A histidine on one strand of bacterial acylphosphatase is the landmark of this site, touched by both chains of the starting antibody Fv. The heavy chain also reaches a neighbouring helix, while the light chain follows the strand to its far end. All structures and outcomes here reflect how a computer model sees the interface, and none comes from an experiment.

Target sequence: MEDNTKIKVIISGRVQGVFYRAHTKDEADRLDIKGYVKNLPNGCVEAVFQGQAKAVSQMTDWCRKGPGAARVDHVLAEKIKKLSEYKDFEIRY

Starting design: VH: EVQLVQSGAEVKKPGESLRISCKGSGYSSTNQFIEWVRQMPGKGLEWMGDINLDNSYATYSPSFQGHVTISADKSISTAYLQWSSLKASDTAMYYCARRGPIYSQSFEYWGQGTLVTVSS VL: DIVMTQTPLSLPVTPGEPASISCKSSQSLGVNEDVEDNLTWYLQKPGQSPQLLIYWDEDRASGVPDRFSGSGSGTDFTLKISRVEAEDVGVYYCQNTASLPFTFGQGTKLEIK

Numbering runs sequentially along each chain, not by a standard antibody scheme. Binder residues are marked heavy or light, and unmarked ones, such as that histidine, His74, belong to the target. Each trial is built on and compared with the reference, the best design so far, which is initially the starting design.

Q: Trial 1 changes heavy Asn31 to Arg and heavy Gln32 to His. What happens?

A: The pair is predicted to be advantageous and becomes the reference. In CDR-H1, heavy Asn31 lay against Lys65 on the target helix. Arginine keeps that contact and reaches Asp61, whose negative charge plausibly suits it. Heavy Gln32 only grazed Arg64 and histidine makes no lasting contact, though its contribution cannot be separated out.

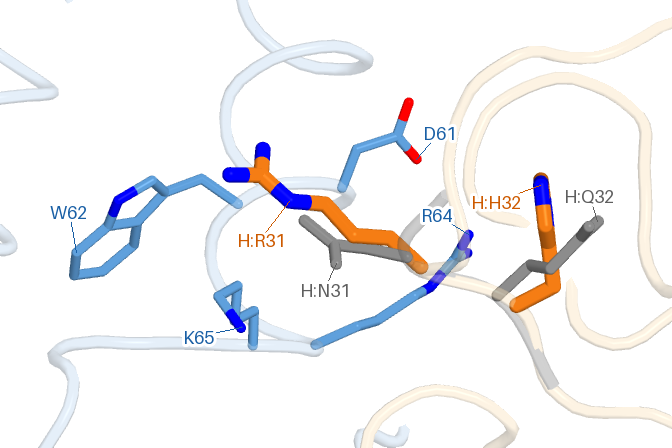
Heavy Asn31 to Arg and Gln32 to His near Asp61, Arg64 and Lys65, with old side chains gray, new ones orange and target residues blue. In every panel, a dashed line is a polar contact in that particular model; only those that persist from model to model count as bonds in the text.

Q: How does trial 2 fare, with heavy Gln105 to Ile and light Glu36 to Asp?

A: It is predicted to bind much more weakly. In CDR-H3, isoleucine still rests on Leu76 but cannot make glutamine's hydrogen bond to the Ala77 backbone, a possible cause. Light Asp36 keeps its backbone pairing with Lys79 and adds a salt bridge to Lys81. Neither this nor a new bond from light Asn38 to Ala77 rescues the design.

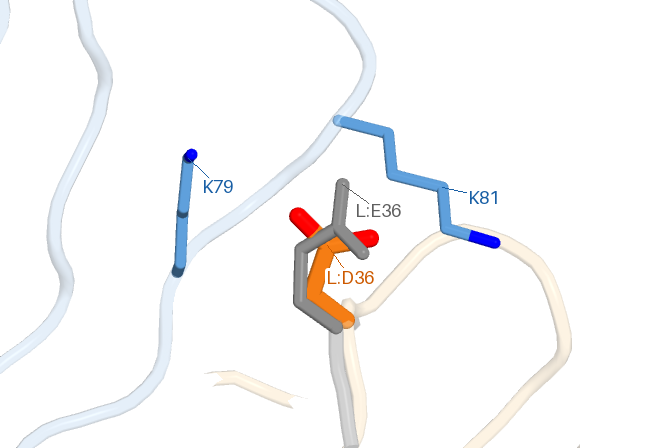
Light Glu36 to Asp beside target Lys79 and Lys81.

Q: What follows from heavy Arg99 to Trp and light Leu100 to Phe in trial 3?

A: These substitutions are predicted to be severely damaging. Heavy Arg99, in CDR-H3, made hydrogen bonds to His74 and the Val75 backbone, whereas tryptophan merely leans on His74. Light Phe100 touches His74 as leucine did. Larger rings probably crowd this spot while giving up its polar bonds.

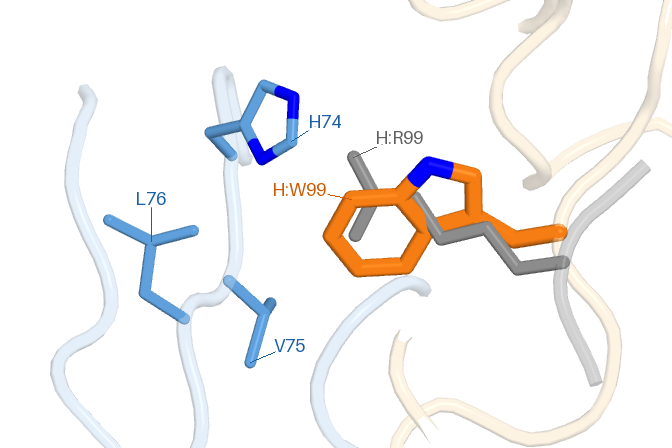
Heavy Arg99 to Trp with target His74, Val75 and Leu76.

Q: Trial 4 brings heavy Arg31 to Trp and light Val35 to Leu. What is the effect?

A: The variant is expected to be a weaker binder. Heavy Trp31 lies against Arg64 and Lys65 but leaves Asp61, which may prefer a polar partner. In CDR-L1, light Leu35 keeps valine's contact with Glu78 and adds Ile80, so touching more of the target is no guarantee of a gain.

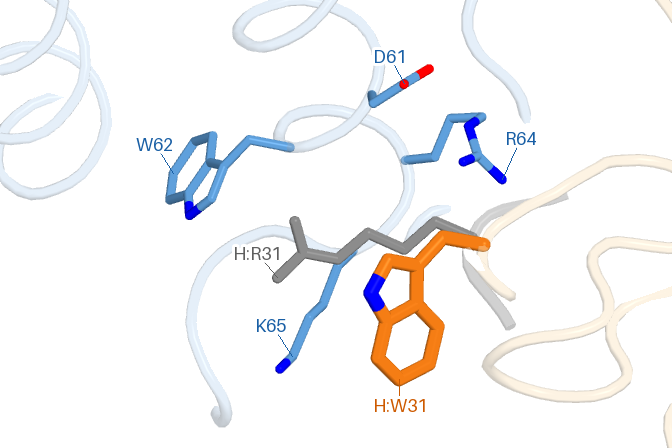
Heavy Arg31 to Trp among target Asp61, Trp62, Arg64 and Lys65.

Q: What about heavy Arg31 to Lys with light Asp59 to Asn, in trial 5?

A: This is predicted to destabilize the complex. Despite keeping the positive charge, heavy Lys31 loses Asp61 and Lys65 and only brushes Arg64. Uncharged light Asn59, in CDR-L2, gives up the salt bridge to Lys79, and the one between heavy Asp54 and Lys65 also disappears. Any of these losses could contribute.

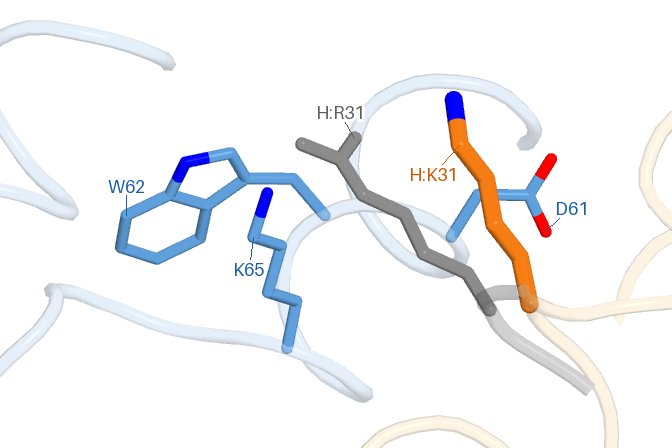
Heavy Arg31 to Lys near target Asp61, Trp62 and Lys65.

Q: Trial 6 combines heavy Tyr57 to Phe and light Asp34 to Leu. How does it compare?

A: Binding is predicted to be weaker. Without its hydroxyl, the CDR-H2 ring still meets Arg71 and Asp73. Light Leu34 retains the backbone bond with Lys81 and adds contact with Lys82, but its neighbours let go: light Glu33 of Lys81, and light Val35 of Glu78. A disturbed CDR-L1 may be the cost.

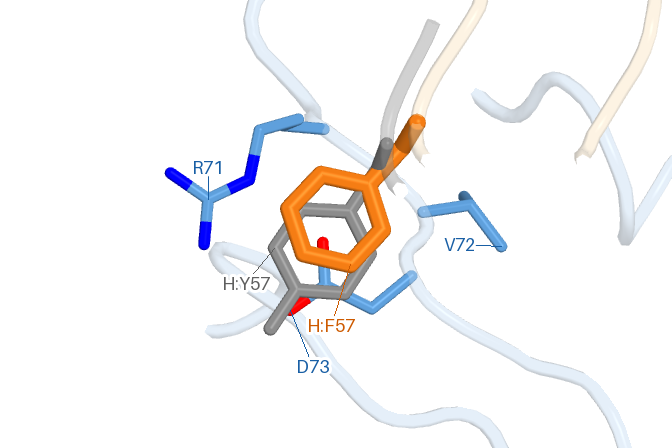
Heavy Tyr57 to Phe alongside target Arg71, Val72 and Asp73.

Q: In trial 7, what comes of heavy Asp54 to Gly, heavy Tyr57 to His, heavy Tyr103 to Ala and light Val35 to Asp?

A: The set is predicted to be highly deleterious. The old residues touched Lys65, Arg71 and Asp73, the patch around Ile7 and Val56, and Glu78, respectively. An aspartate near Glu78 might be repelled, but the variant has no reliable placement on the target, so contacts cannot identify a cause.

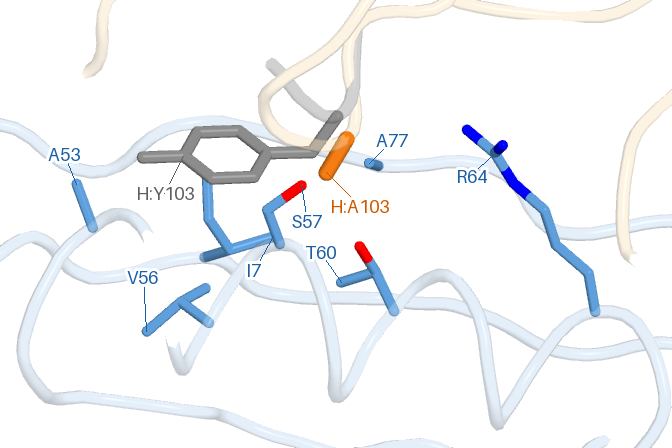
Heavy Tyr103 to Ala at the target surface around Ile7, Val56, Ser57 and Thr60.

Q: Trial 8 pairs heavy Tyr57 to His with light Glu36 to Val. What results?

A: The design is predicted to bind more tightly and takes over as the reference. Heavy His57 leaves Arg71 but forms a hydrogen bond to Asp73, which tyrosine only rested against. Light Val36 preserves the backbone pairing with Lys79 and contact with Lys79 and Lys81, so those need no acidic side chain. The new hydrogen bond is a plausible source of the gain, though valine may share the credit.

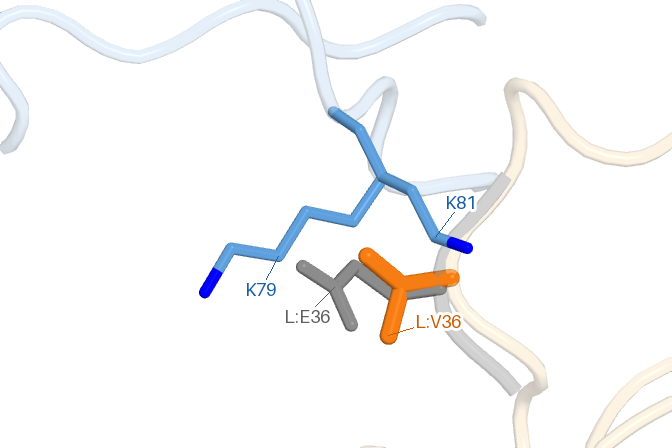
Light Glu36 to Val next to target Lys79 and Lys81.

Q: How do heavy Asp54 to Tyr and light Phe102 to Tyr perform in trial 9?

A: They are predicted to destabilize the complex greatly. Heavy Tyr54, in CDR-H2, stays against Lys65 without aspartate's salt bridge, and heavy Arg31 loses a backbone hydrogen bond to Arg64. Light Tyr102, in CDR-L3, keeps Leu76 and gains a hydrogen bond to His74. Its hydroxyl may nevertheless fit poorly in this close-packed spot.

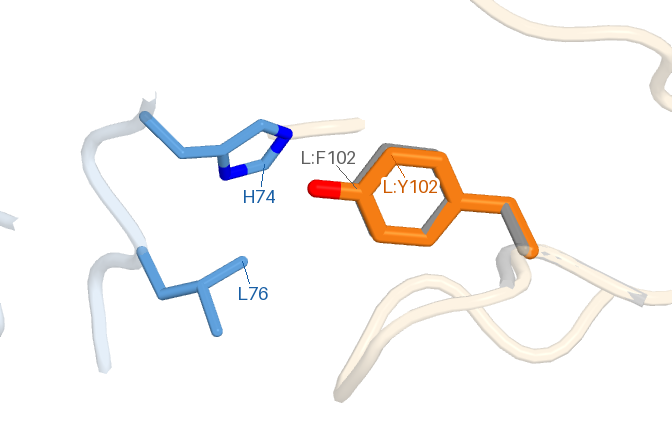
Light Phe102 to Tyr with target His74 and Leu76.

Q: Trial 10 makes heavy Phe33 to Leu, heavy Asp54 to Met, light Asp34 to Glu and light Val35 to Ala. What is the outcome?

A: A far weaker binder is expected. Heavy Phe33, in CDR-H1, spanned Arg64, Asp73 and His74, while leucine hardly reaches the strand. Heavy Met54 touches Lys65 without a salt bridge. Light Glu34 keeps the backbone bond to Lys81, but light Ala35 only skims Glu78 and its neighbours. Looser packing in both chains is a likely explanation.

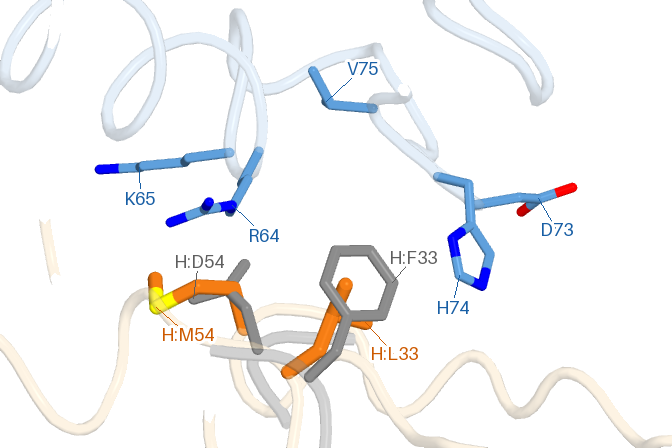
Heavy Phe33 to Leu and Asp54 to Met near target Arg64, Lys65, Asp73 and His74.

Q: What do heavy Arg31 to Asn and heavy Tyr103 to Ala do in trial 11?

A: Together they are predicted to be neutral, and the reference stays. Heavy Tyr103, in CDR-H3, covered Ile7, Val56, Ser57 and Thr60, and alanine retains only Thr60. Heavy Asn31 keeps Lys65 and trades the bond to Arg64 for one to the Asp61 backbone. Either the tyrosine matters less than its broad contact suggests, or asparagine compensates.

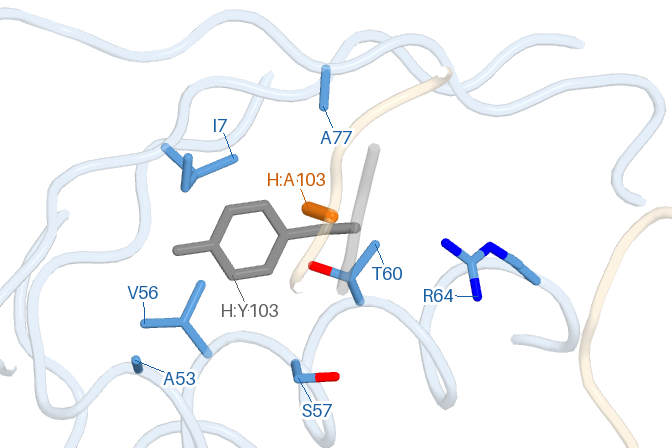
Heavy Tyr103 to Ala facing target Ile7, Val56, Ser57 and Thr60.

Q: Trial 12 changes heavy Thr59 to Met and light Asp34 to Met. What happens?

A: The pair is predicted to be deleterious. Heavy Met59, in CDR-H2, touches His74 as threonine did, and light Met34 keeps the backbone bond with Lys81. The contacts do not explain the decline.

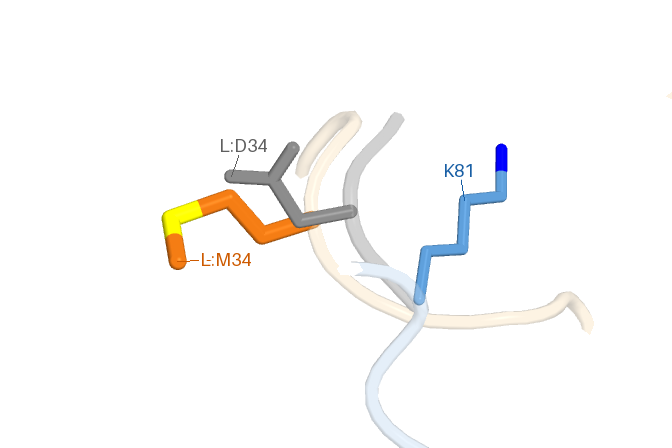
Light Asp34 to Met beside target Lys81.

Q: How does trial 13 fare, with heavy Tyr103 to His, heavy Gln105 to Gly, light Asp34 to Tyr and light Val35 to Trp?

A: Much weaker binding is predicted. Heavy His103 touches Thr60 and Arg64, leaving Ile7, Val56 and Ser57, and heavy Gly105 abandons Leu76 and the Ala77 backbone. Light Tyr34 keeps its backbone bond and adds Lys82, while light Trp35 moves from Glu78 to Lys8 and Ile80. Light Glu33 releases Lys81. As in trial 2, losing the bond from heavy Gln105 may matter, as may the added bulk in CDR-L1.

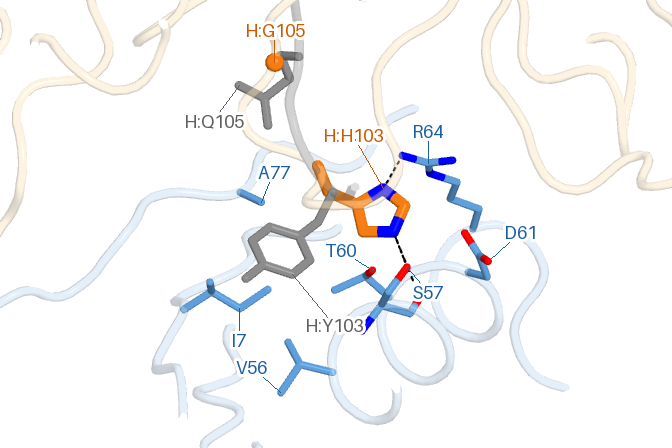
Heavy Tyr103 to His and Gln105 to Gly with target Ile7, Thr60, Arg64 and Ala77.

Q: What follows from heavy Asp54 to Tyr, heavy Ser104 to Ile, heavy Gln105 to Asn and light Gly30 to Pro in trial 14?

A: The combination is predicted to stabilize the complex and becomes the reference. The shorter heavy Asn105 sheds packing against Leu76 and Ala77 but keeps the hydrogen bond to the Ala77 backbone. Heavy Tyr54 rests on Lys65 without a salt bridge, so that bridge appears dispensable and is unlikely to explain trial 9 alone. Heavy 104 and light 30 have no lasting target contact before or after, and may act through loop shape. Elsewhere, heavy Phe33 gains Val75 and heavy Asn52 engages the Arg64 side chain. No single substitution can be credited.

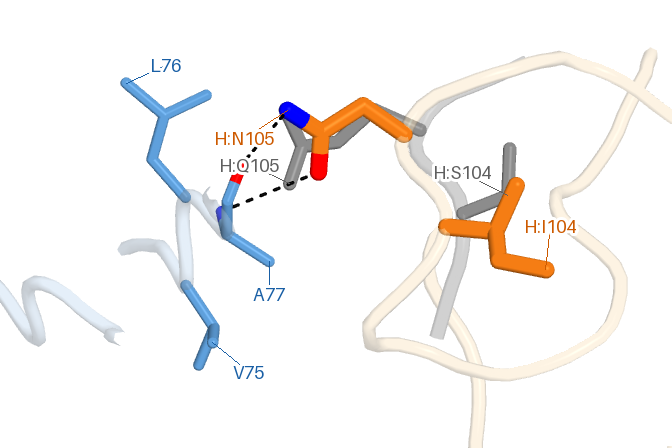
Heavy Gln105 to Asn and Ser104 to Ile near target Val75, Leu76 and Ala77.

Q: Trial 15 brings heavy Phe33 to Met, heavy Asn52 to Ser, heavy Tyr103 to Val and light Ser99 to Glu. What is the effect?

A: It is predicted to be very damaging. Heavy Met33 keeps His74 but loses Arg64 and Val75. Heavy Asn52, in CDR-H2, linked helix and strand through hydrogen bonds to Arg64 and Val72, and serine, probably too short, makes none. Heavy Val103 loses hold of the target, while light 99 only grazes Leu76 either way. Given trial 11, the losses at heavy 33 and 52 seem the likelier causes.

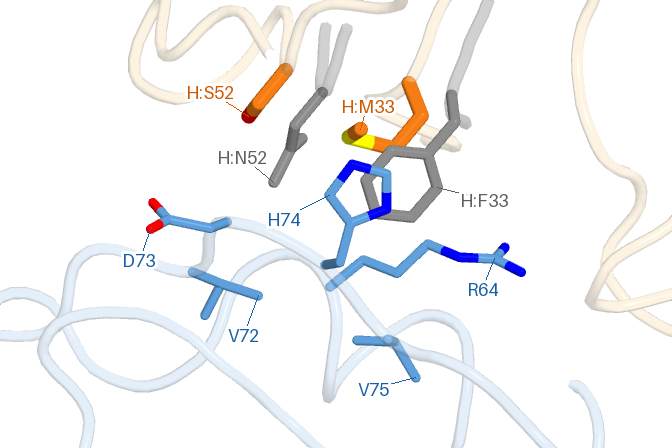
Heavy Phe33 to Met and Asn52 to Ser with target Arg64, Val72, His74 and Val75.

Q: What about heavy Arg31 to Asn, heavy His57 to Tyr, heavy Arg99 to Leu and light Val36 to Glu, in trial 16?

A: This design is predicted to bind more weakly. Heavy Asn31 still touches Asp61 but lacks the salt bridge arginine makes in this reference. Heavy Tyr57 regains Arg71 and loses the hydrogen bond to Asp73, and heavy Leu99 cannot bond to the Val75 backbone. Light Glu36 keeps its pairing with Lys79. The lost polar interactions probably add up.

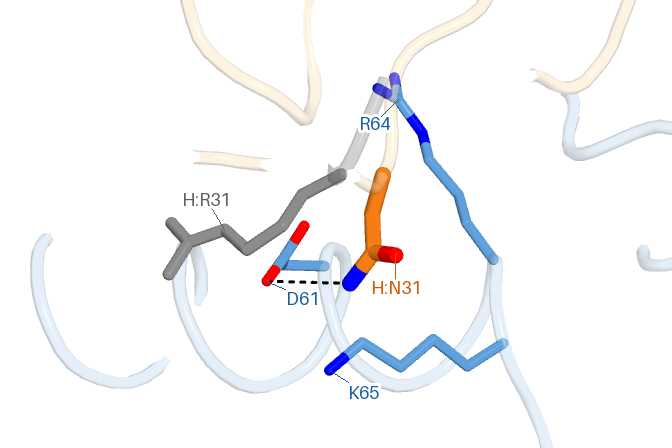
Heavy Arg31 to Asn beside target Asp61, Arg64 and Lys65.

Q: Trial 17 combines heavy Phe33 to Tyr, heavy Arg99 to Thr, heavy Tyr103 to Ser and light Val35 to Gly. How does it compare?

A: It is expected to be a much weaker binder. No dependable bound arrangement emerges, so the new contacts are unknown. Threonine is probably too short to reach the Val75 backbone, serine and glycine remove packing surface, and a hydroxyl on heavy 33 may crowd His74.

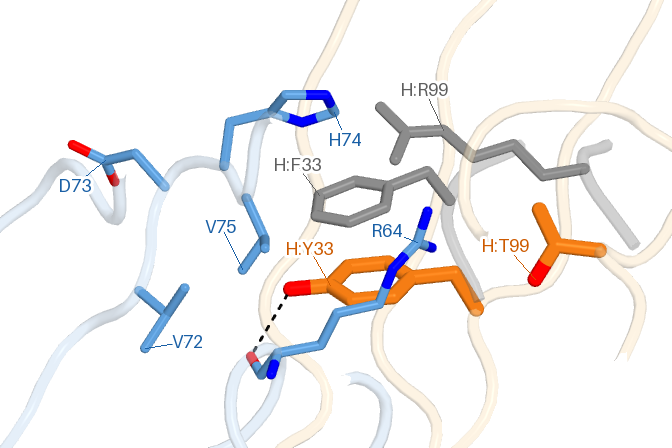
Heavy Phe33 to Tyr and Arg99 to Thr near target Arg64, His74 and Val75.

Q: In trial 18, what comes of heavy Phe33 to Trp, light Val35 to Thr, light Leu100 to Asp and light Phe102 to Asn?

A: The substitutions are predicted to be strongly deleterious. The variant cannot be placed with confidence, so any explanation is tentative. Heavy Phe33, light Leu100 and light Phe102 all lay against His74, and enlarging the first while making the others polar may dismantle that hydrophobic surround. Light Thr35 also puts a hydroxyl where valine met Glu78.

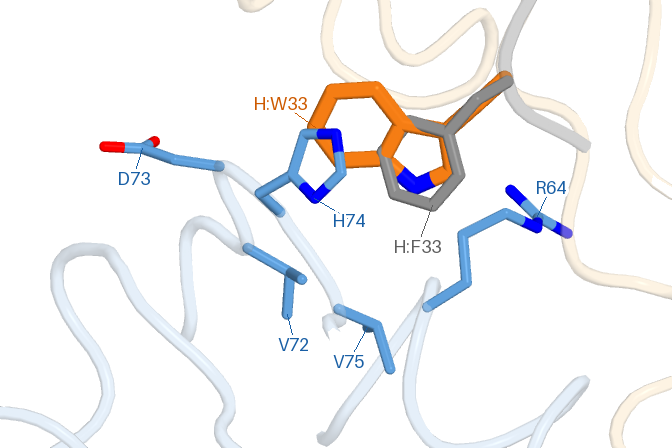
Heavy Phe33 to Trp, overlaid on the reference's pose, with target Arg64, Asp73, His74 and Val75.

The best design overall comes from trial 14. It carries heavy Arg31, His32, Tyr54, His57, Ile104 and Asn105, plus light Pro30 and Val36. It is predicted to bind far more tightly than the starting design, with a confidently modelled interface.

Final design: VH: EVQLVQSGAEVKKPGESLRISCKGSGYSSTRHFIEWVRQMPGKGLEWMGDINLYNSHATYSPSFQGHVTISADKSISTAYLQWSSLKASDTAMYYCARRGPIYINSFEYWGQGTLVTVSS VL: DIVMTQTPLSLPVTPGEPASISCKSSQSLPVNEDVVDNLTWYLQKPGQSPQLLIYWDEDRASGVPDRFSGSGSGTDFTLKISRVEAEDVGVYYCQNTASLPFTFGQGTKLEIK

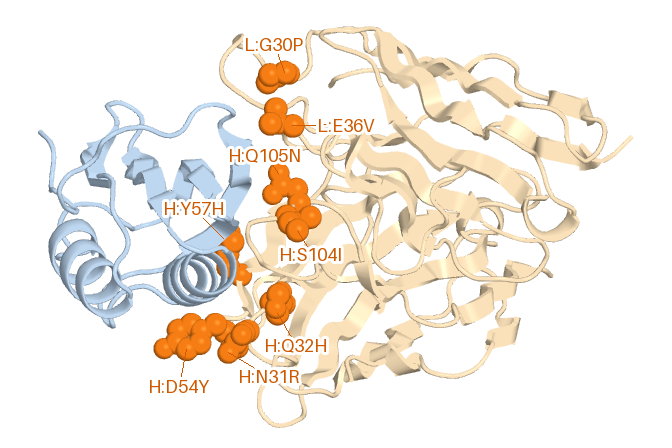
The whole final complex, with the target pale blue, the binder pale orange and side chains that differ from the start as orange spheres.

The predictions favor surrounding His74 with hydrophobic side chains at heavy Phe33, light Leu100 and light Phe102, alongside a hydrogen bond from heavy Asp50. Along the strand, they favor polar side chains that reach the target backbone: heavy Asn52 and Asn55 for Val72, heavy Arg99 for Val75, and an amide at heavy 105 for Ala77. Asp73 appears to suit a hydrogen-bonding histidine at heavy 57.

On the helix, arginine at heavy 31 complements Asp61, though asparagine is tolerated in one combination. Heavy Tyr103 covers the patch around Ile7 and Val56 but does not appear essential. At the strand's far end, light 34 and 36 pair with Lys81 and Lys79 through their backbones, and the favored designs keep light Asp34, Val35 and Asp59.

The predictions argue against resizing heavy Phe33, replacing heavy Arg99, removing the amide at heavy 52 or 105, and putting bulkier or polar groups at light 100 and 102. Because every trial changes several residues, these preferences are inferences from combinations.